User: The target is a DUF3263 domain-containing protein from Actinomycetes: MLSAQDRAALDLEARFWHFAGTKEMAIRRELGESPIRHYQRVVRLLGDPEAIAYAPMTCARLRAVLERRQRRVA

The starting antibody Fv, numbered sequentially along each chain, is: VH: DVQLQESGPSLVKPSQTLSLTCSVTGDSVTSDYWSWIRKFPGNRLEYMGYVDSNGNTGYNPSLKSRISITRDTSKNQYYLDLNSVTTEDTATYYCANDEGDYWGQGTLVTVSA VL: DIVLTQSPATLSVTPGNSVSLSCRASQSVLFLLHWYQQKSHESPRLLIKAVSTRASGIPSRFSGSGSGTDFTLSINSVETEDFGMYFCQQLFTDIGTFGGGTKLEIK

Co-folded model of the target and the binder:
Amino acid sequence: MLSAQDRAALDLEARFWHFAGTKEMAIRRELGESPIRHYQRVVRLLGDPEAIAYAPMTCARLRAVLERRQRRVA
Amino acid sequence: DVQLQESGPSLVKPSQTLSLTCSVTGDSVTSDYWSWIRKFPGNRLEYMGYVDSNGNTGYNPSLKSRISITRDTSKNQYYLDLNSVTTEDTATYYCANDEGDYWGQGTLVTVSA
Amino acid sequence: DIVLTQSPATLSVTPGNSVSLSCRASQSVLFLLHWYQQKSHESPRLLIKAVSTRASGIPSRFSGSGSGTDFTLSINSVETEDFGMYFCQQLFTDIGTFGGGTKLEIK
């Protein structure tokens, strides 16, 4: 079950962010949590079928970003 | 500019409760996660727990049910209570925001009979 | 329970030389890892967030790399003010854990 905080995090991620710093300020101000807590939440939500149903394109994009970061090490 | 400051006793007897206050200025205690972290003799850091923007908490399992973190939004403060202390709880205690951008100066608490 | 192992425990270096500090996680923490510096009688100072992003005000001689389980903090041309303790912290779990630290000292 998606909490209001979970939906707000996905809605924030669905927006276009030109600069990482501006996004991090929005996370703090709008979601009331640190960027690292927000990223923890997003990682959890990408494995949640309800989150995928709520924001399928956002979740697909974020999953691709995480996979790219993983492959960079290799 | 965000500033954090710890206050409380520097000496606590075994079996008592250690109680500390973190005073936050320059930001609201409701606008971030706020953490307690301690540094033992020998330079080991331990993340103790946090209170989030909604007042919910998370605690290090190693502290079991001994730890309580609370806040007072009208005073813009948050608190640590650690019950049933022993000499192993002797440490420097820090308050910090969760990202780690802002830290208090730290307060040494010695647990001694 | 995620364990972070930092090596070496102590690193002696002559100012001007470069060093690398290691942090290894017992399981993947993805990119959710911070680095801190703590000098004697000071609070920890955030250096690097999320593996590779320098915190505000941190000199460019500090950089971070790695992902998953193996992470490195690099300091190019060590300066005398850089001596002290360095800690990694994972933030993959709800309660983030710290590594045991590396002491950077003058050779």
């Amino acid at each position: 079950m998606l909490s209001a905080q979970d939906r707000a995090a996905l809605d924030l991620e669905a927006r276009f962010w030109h600069f990482a710093g501006t996004k991090e300020m929005a996370i703090r101000r709008e979601l009331g949590e640190s960027p690292i807590r927000h990223y923890q939440r997003v990682v959890r939500l990408l494995g949640d079928p309800e989150a995928i149903a709520y924001a399928p394109m956002t979740c697909a994009r974020l999953r691709a970003v995480l996979e790219r970061r993983q492959r960079r090490v290799a | 500019d965000v500033q954090l400051q710890e206050s409380g006793p520097s000496l606590v007897k075994p079996s008592q409760t250690l109680s500390l206050t973190c005073s936050v200025t320059g930001d609201s205690v409701t606008s971030d996660y706020w953490s307690w972290i301690r540094k033992f003799p020998g330079n080991r850091l331990e993340y103790m727990g946090y209170v989030d923007s909604n007042g919910n908490t998370g605690y290090n399992p190693s502290l079991k049910s001994r730890i309580s973190i609370t806040r007072d939004t009208s005073k813009n403060q948050y608190y640590l209570d650690l019950n049933s202390v022993t000499t192993e709880d002797t440490a420097t205690y820090y308050c910090a925001n969760d990202e780690g951008d802002y830290w208090g100066q730290g307060t040494l608490v010695t647990v001694s009979a | 329970d995620i364990v972070l192992t930092q090596s070496p425990a102590t690193l002696s270096v002559t100012p001007g030389n470069s060093v690398s500090l290691s942090c290894r996680a017992s399981q993947s923490v993805l990119f959710l890892l911070h680095w801190y510096q703590q000098k004697s009688h000071e609070s920890p100072r955030l250096l690097i967030k999320a593996v590779s992003t320098r915190a505000s005000g941190i000199p460019s001689r500090f950089s971070g790399s790695g992902s998953g389980t193996d992470f490195t903090l690099s300091i190019n041309s060590v300066e005398t003010e850089d001596f002290g303790m360095y800690f990694c912290q994972q933030l993959f779990t709800d309660i983030g854990t710290f590594g045991g630290g590396t002491k950077l000292e003058i050779k």

Where do they meet?

Advisor: On a mostly helical surface. The heavy chain faces charged target residues Arg28, Glu33 and Arg37, while the light chain covers target Ile36, Tyr39, Gln40, Val43, Leu66 and Arg69. All structures and binding effects here are computed, not measured in a laboratory. Each round is compared with the parent sequence, the best design so far.

User: Heavy Asp32 forms a salt bridge with target Arg28, and light Phe92 grazes target Gln40. How does heavy Asp32→Tyr with light Phe92→Asn rank?

Advisor: Below the parent sequence in predicted binding. No reliable pose emerges. Losing the charge pair may matter, but neither substitution is isolated.

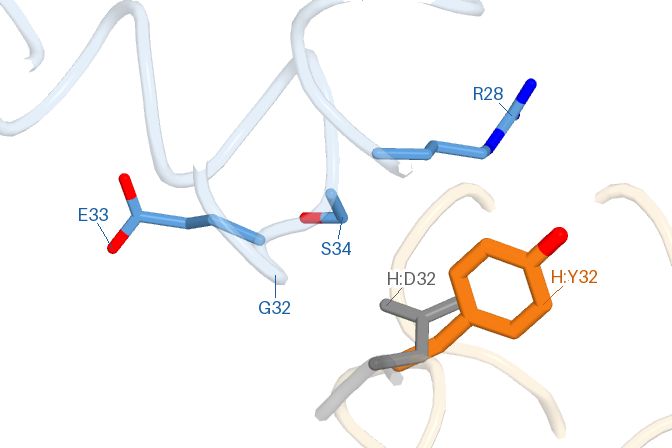
Heavy Asp32→Tyr near target Arg28 and Glu33, with the old side chain gray, the new orange and target residues blue. The close-ups each come from a single predicted structure, whose polar contacts are dashed; the text counts only contacts that most of the models share.

User: Heavy Tyr33 lies against target Glu33 and Arg37, hydrogen-bonding to the former; the light Thr93 backbone bonds to target Gln40. Do heavy Tyr33→Arg and light Thr93→Ile leave binding unchanged?

Advisor: No, predicted binding goes down. The antibody's placement is uncertain, so contacts cannot explain why.

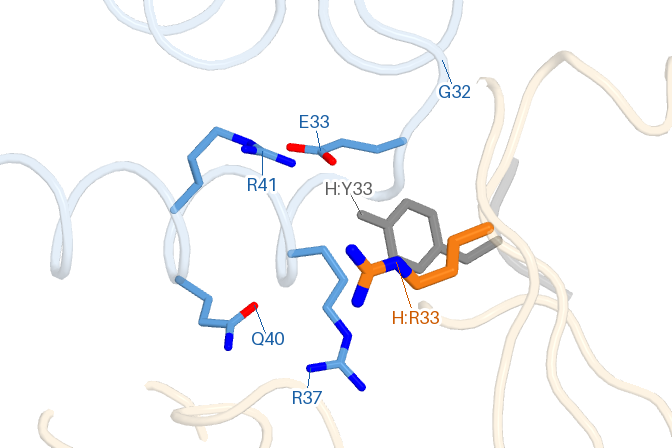
Heavy Tyr33→Arg with target Glu33 and Arg37.

User: Do heavy Asn54→Arg, heavy Glu99→Ser and light Phe31→Asp improve affinity?

Advisor: Heavy Asn54 brushes target Gln5, heavy Glu99 contacts target Ser34 and Ile36, and light Phe31 rests on target Tyr39, Leu66 and Arg69. With the substitutions, predicted affinity drops. There is no dependable pose, though exchanging a packed ring for a small charged group is plausibly costly.

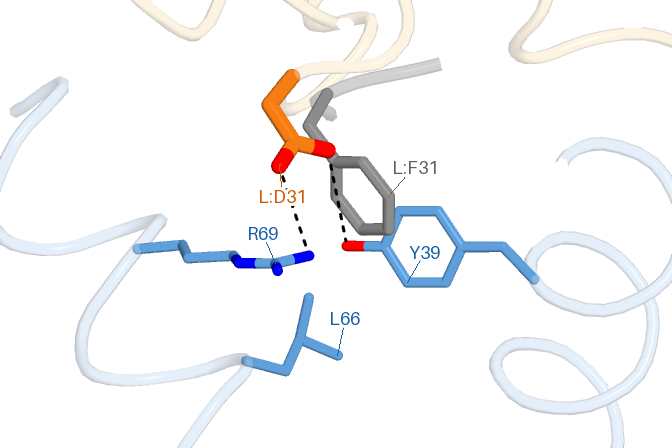
Light Phe31→Asp with target Tyr39, Leu66 and Arg69.

User: Heavy Glu99 also hydrogen-bonds to the target Ile36 backbone, and light Leu30 touches target Val43 and Gln70. Is binding tighter or looser with heavy Glu99→Arg and light Leu30→Ile?

Advisor: Looser, as modelled, with the pose unresolved. The new arginine might repel nearby target Arg28.

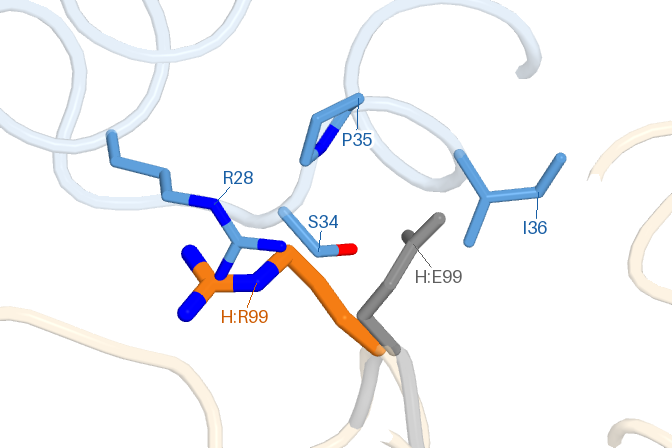
Heavy Glu99→Arg overlaid on the parent pose, with target Arg28, Ser34 and Ile36.

User: Light Leu91 touches target Ile36 and bonds through its backbone to target Gln40; light Leu33 has no consistent contact. Do light Leu91→Gly and light Leu33→Phe, with heavy Tyr33→Ser beside target Arg37, strengthen the hold?

Advisor: No, computed binding gets weaker, and no convincing complex forms. Shrinking two contacting side chains probably removes useful packing.

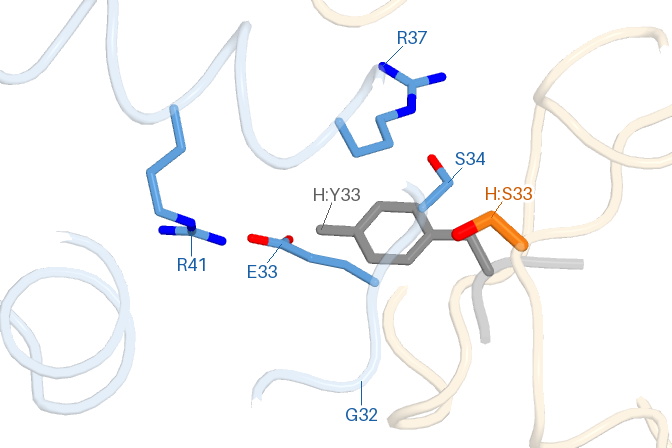
Heavy Tyr33→Ser with target Glu33 and Arg37.

User: Does light Leu91→Gln alone, at that target Ile36 contact, retain less affinity?

Advisor: No, it is predicted to retain about the same. Glutamine keeps both the packing and the backbone bond, suggesting leucine is not essential. Heavy Glu99 leaves target Ile36 and replaces heavy Asp32 as the partner of target Arg28. The starting design remains the parent sequence.

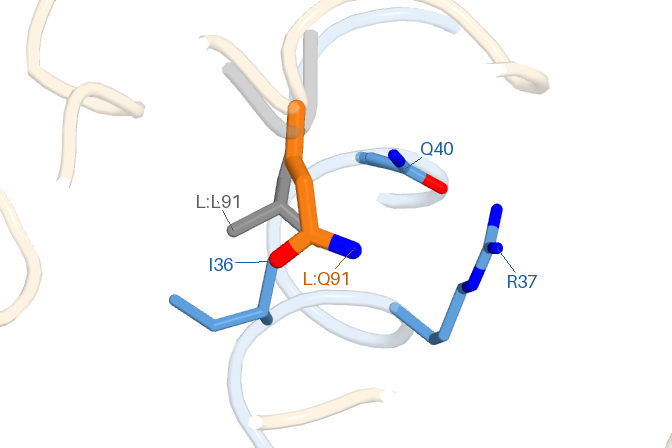
Light Leu91→Gln with target Ile36, Arg37 and Gln40.

User: Where does light Leu91→Gln rank when joined by light Leu33→Phe, away from the contacts, and light Leu30→Tyr, where leucine meets target Val43 and Gln70?

Advisor: Above the parent sequence in the predictions, so all three carry forward. Light Tyr30 keeps the target Val43 contact and light Phe92 joins it, although heavy Asp101 loses its salt bridge to target Arg28. Light Phe33 still lacks a steady contact. Since light Gln91 alone is neutral, the gain may involve the other two reshaping their loop.

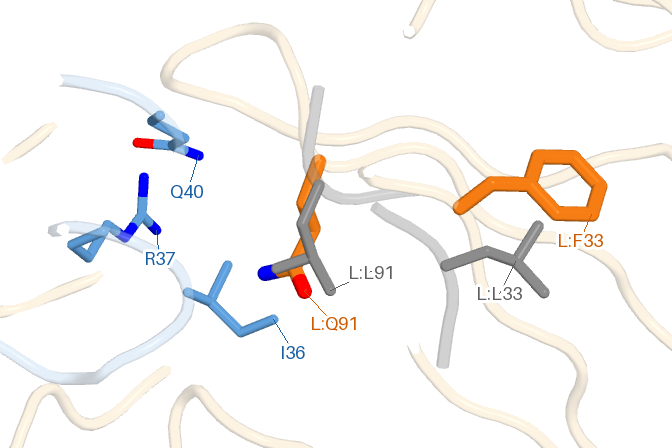
Light Leu91→Gln and light Leu33→Phe with target Ile36 and Gln40.

User: Heavy Tyr33 leans on target Glu33 and Arg37, and light Asp94 holds that arginine by a salt bridge and a backbone hydrogen bond. Is binding unchanged by heavy Tyr33→Lys with light Asp94→Ile?

Advisor: No, predicted binding falls sharply, with no trustworthy pose. Adding a positive charge while removing a negative one near target Arg37 may be unfavorable in this background.

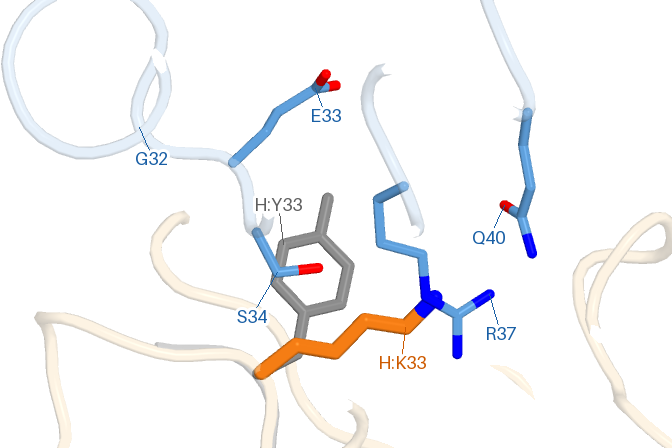
Heavy Tyr33→Lys overlaid on the parent pose, with target Glu33 and Arg37.

User: Heavy Asp52 has no steady contact, while light Phe31 nestles among target Tyr39, Val43, Leu66 and Arg69. Does affinity improve with heavy Asp52→Tyr and light Phe31→His?

Advisor: No, expected affinity drops. Heavy Tyr52 gains a hydrogen bond to the target Gly32 backbone, but light His31 loses target Tyr39 and Val43. A smaller, more polar ring probably suits this hydrophobic patch less well, though either substitution could be responsible.

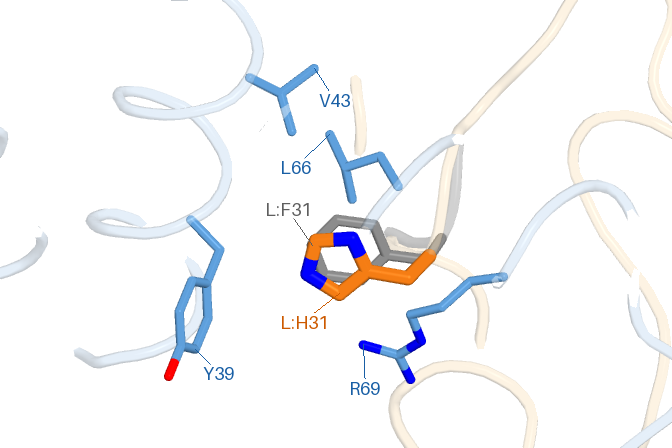
Light Phe31→His with target Tyr39, Val43, Leu66 and Arg69.

User: Suppose heavy Tyr33→Lys and light Asp94→Ile, both at target Arg37, come with light Ala55→Val, at a position without steady contact. Tighter or looser?

Advisor: Far looser, by prediction, and again without a settled pose. The valine offers no apparent rescue.

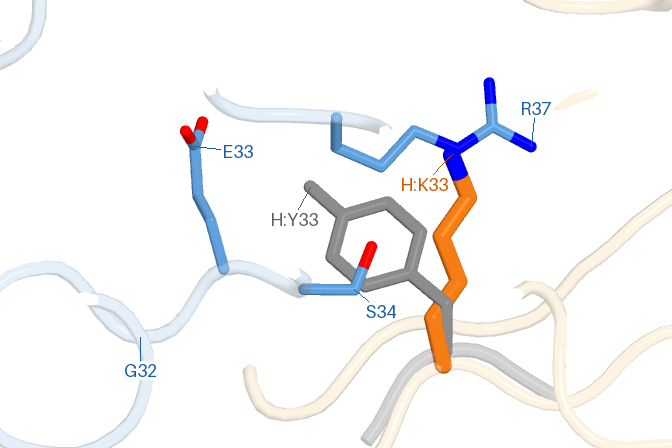
Heavy Tyr33→Lys overlaid on the parent pose, with target Glu33, Ser34 and Arg37.

User: Heavy Tyr50 lies against target Arg37. Does heavy Tyr50→Ile strengthen binding?

Advisor: No, modelled binding weakens. Isoleucine hardly reaches the arginine, and the light Asp94 salt bridge disappears. New light-chain hydrogen bonds to target Gln40 and Gln70 do not compensate. The broad ring may help position target Arg37.

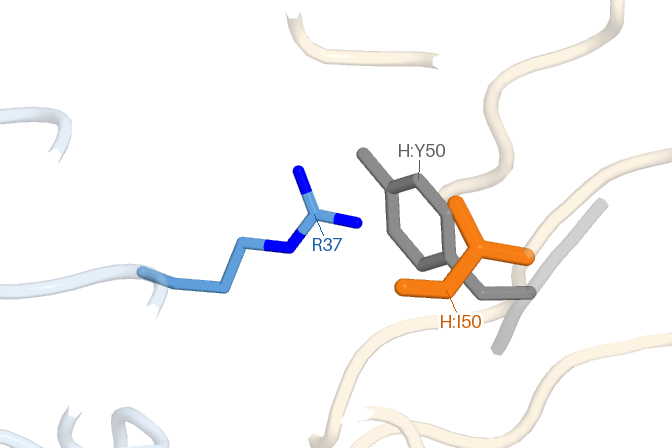
Heavy Tyr50→Ile with target Arg37.

User: Heavy Ser31 skims target Arg28, light Ala50 skims target Arg69, and light Val51 has no stable contact. How do heavy Ser31→Gln, light Ala50→Asp and light Val51→Trp rank together?

Advisor: Below the parent sequence, as computed. Light Trp51 reaches target Arg69, while the other two make no lasting contact. These small changes do not clearly explain the decline.

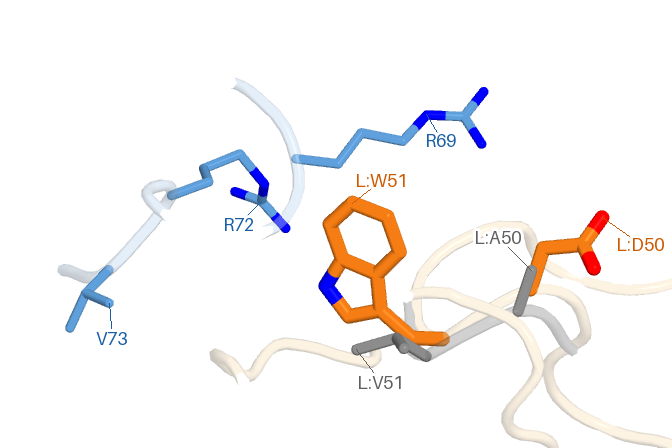
Light Val51→Trp and light Ala50→Asp with target Arg69, Arg72 and Val73.

User: Does binding stay the same if heavy Tyr33→Lys, removing the ring against target Glu33 and Arg37, accompanies heavy Gly58→Glu, where glycine has no steady contact?

Advisor: No, predicted binding goes up, and both enter the parent sequence. Light Leu32 regains an earlier contact with target Ile36, the light Phe92 backbone bonds to target Gln40, and heavy Glu99 takes over target Arg28 from heavy Asp32. Yet target Arg37 loses heavy Tyr47 and Tyr50 and sits near the like charge of heavy Lys33. Heavy Glu58 makes no steady contact, but might offset the added positive charge.

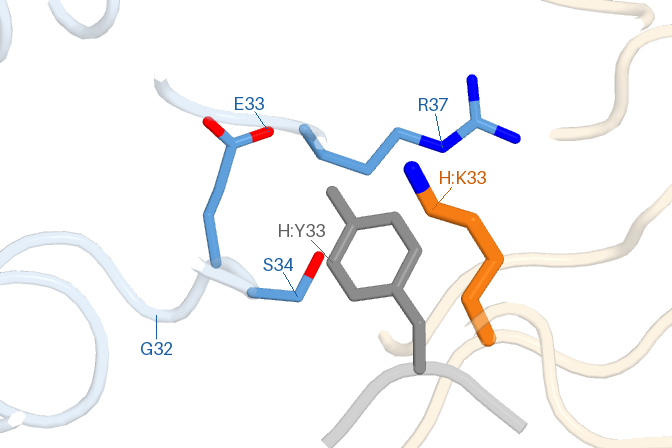
Heavy Tyr33→Lys with target Glu33 and Arg37.

User: Light Asp94 now hydrogen-bonds to target Gln40 besides holding target Arg37. Does light Asp94→Ile retain less affinity?

Advisor: No, it is predicted to hold more, and it carries forward. Isoleucine keeps only the backbone bond to target Arg37. However, heavy Lys33 now pairs with target Glu33 instead of crowding the arginine, and heavy Tyr50 packs there again, which probably outweighs the lost bonds. This design differs from the much weaker round-eight variant only by heavy Glu58, so that residue matters to the combination.

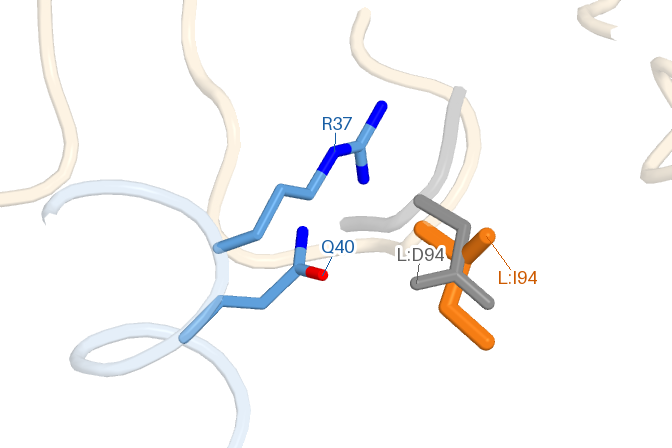
Light Asp94→Ile with target Arg37 and Gln40.

User: Heavy Tyr50 contacts target Arg37, light Leu32 touches target Tyr39, Gln40 and Val43, and light Phe92 shares that valine. Do heavy Tyr50→Trp, light Leu32→Met and light Phe92→Leu improve affinity?

Advisor: No, computed affinity drops. Heavy Trp50 and light Leu92 keep the same partners, while light Met32 trades target Val43 for Ile36. Heavy Lys33 loses its salt bridge, a possible cause that cannot be assigned to one substitution.

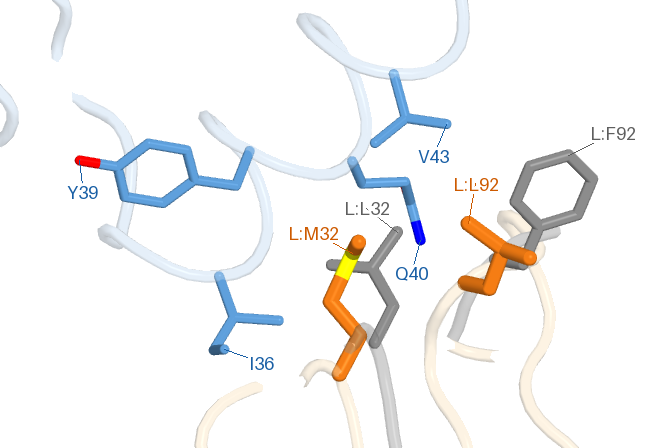
Light Leu32→Met and light Phe92→Leu with target Ile36, Tyr39, Gln40 and Val43.

User: Which design is best overall?

Advisor: The one carrying heavy Lys33 and Glu58 with light Tyr30, Phe33, Gln91 and Ile94. It has a confidently modelled interface and is predicted to bind far better than the start: VH: DVQLQESGPSLVKPSQTLSLTCSVTGDSVTSDKWSWIRKFPGNRLEYMGYVDSNGNTEYNPSLKSRISITRDTSKNQYYLDLNSVTTEDTATYYCANDEGDYWGQGTLVTVSA VL: DIVLTQSPATLSVTPGNSVSLSCRASQSVYFLFHWYQQKSHESPRLLIKAVSTRASGIPSRFSGSGSGTDFTLSINSVETEDFGMYFCQQQFTIIGTFGGGTKLEIK

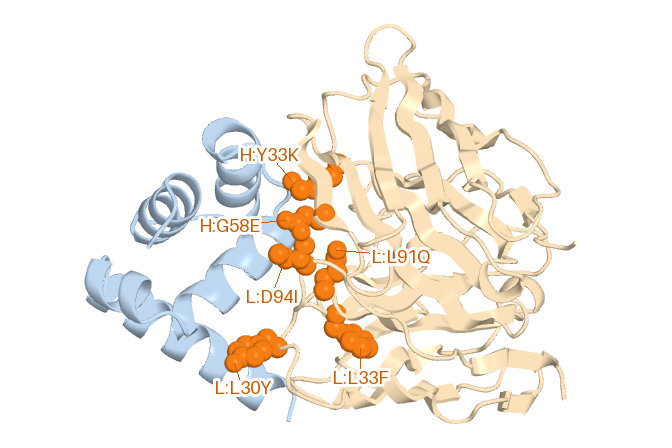
The final complex, with the target pale blue, the binder pale orange and substituted side chains as orange spheres.

User: What does this target want from a binder?

Advisor: The predictions favor aromatic or hydrophobic side chains at light 30, 31, 32 and 92, covering target Tyr39, Val43 and Leu66. Light 91, 93 and 94 supply backbone hydrogen bonds to target Gln40 and Arg37, with leucine or glutamine suiting light 91.

On the charged side, they favor acidic heavy Asp98 and Glu99 opposite target Arg37 and Arg28, the heavy Tyr50 ring against target Arg37, and heavy Lys33 paired with target Glu33, supported by heavy Glu58 and light Ile94.

They disfavor isoleucine at heavy 50, and heavy Lys33 with light Ile94 when heavy Glu58 is absent. Polar replacements at light 31, glycine at light 91 and losing the acid at heavy 99 also look risky, although those appear only alongside other substitutions.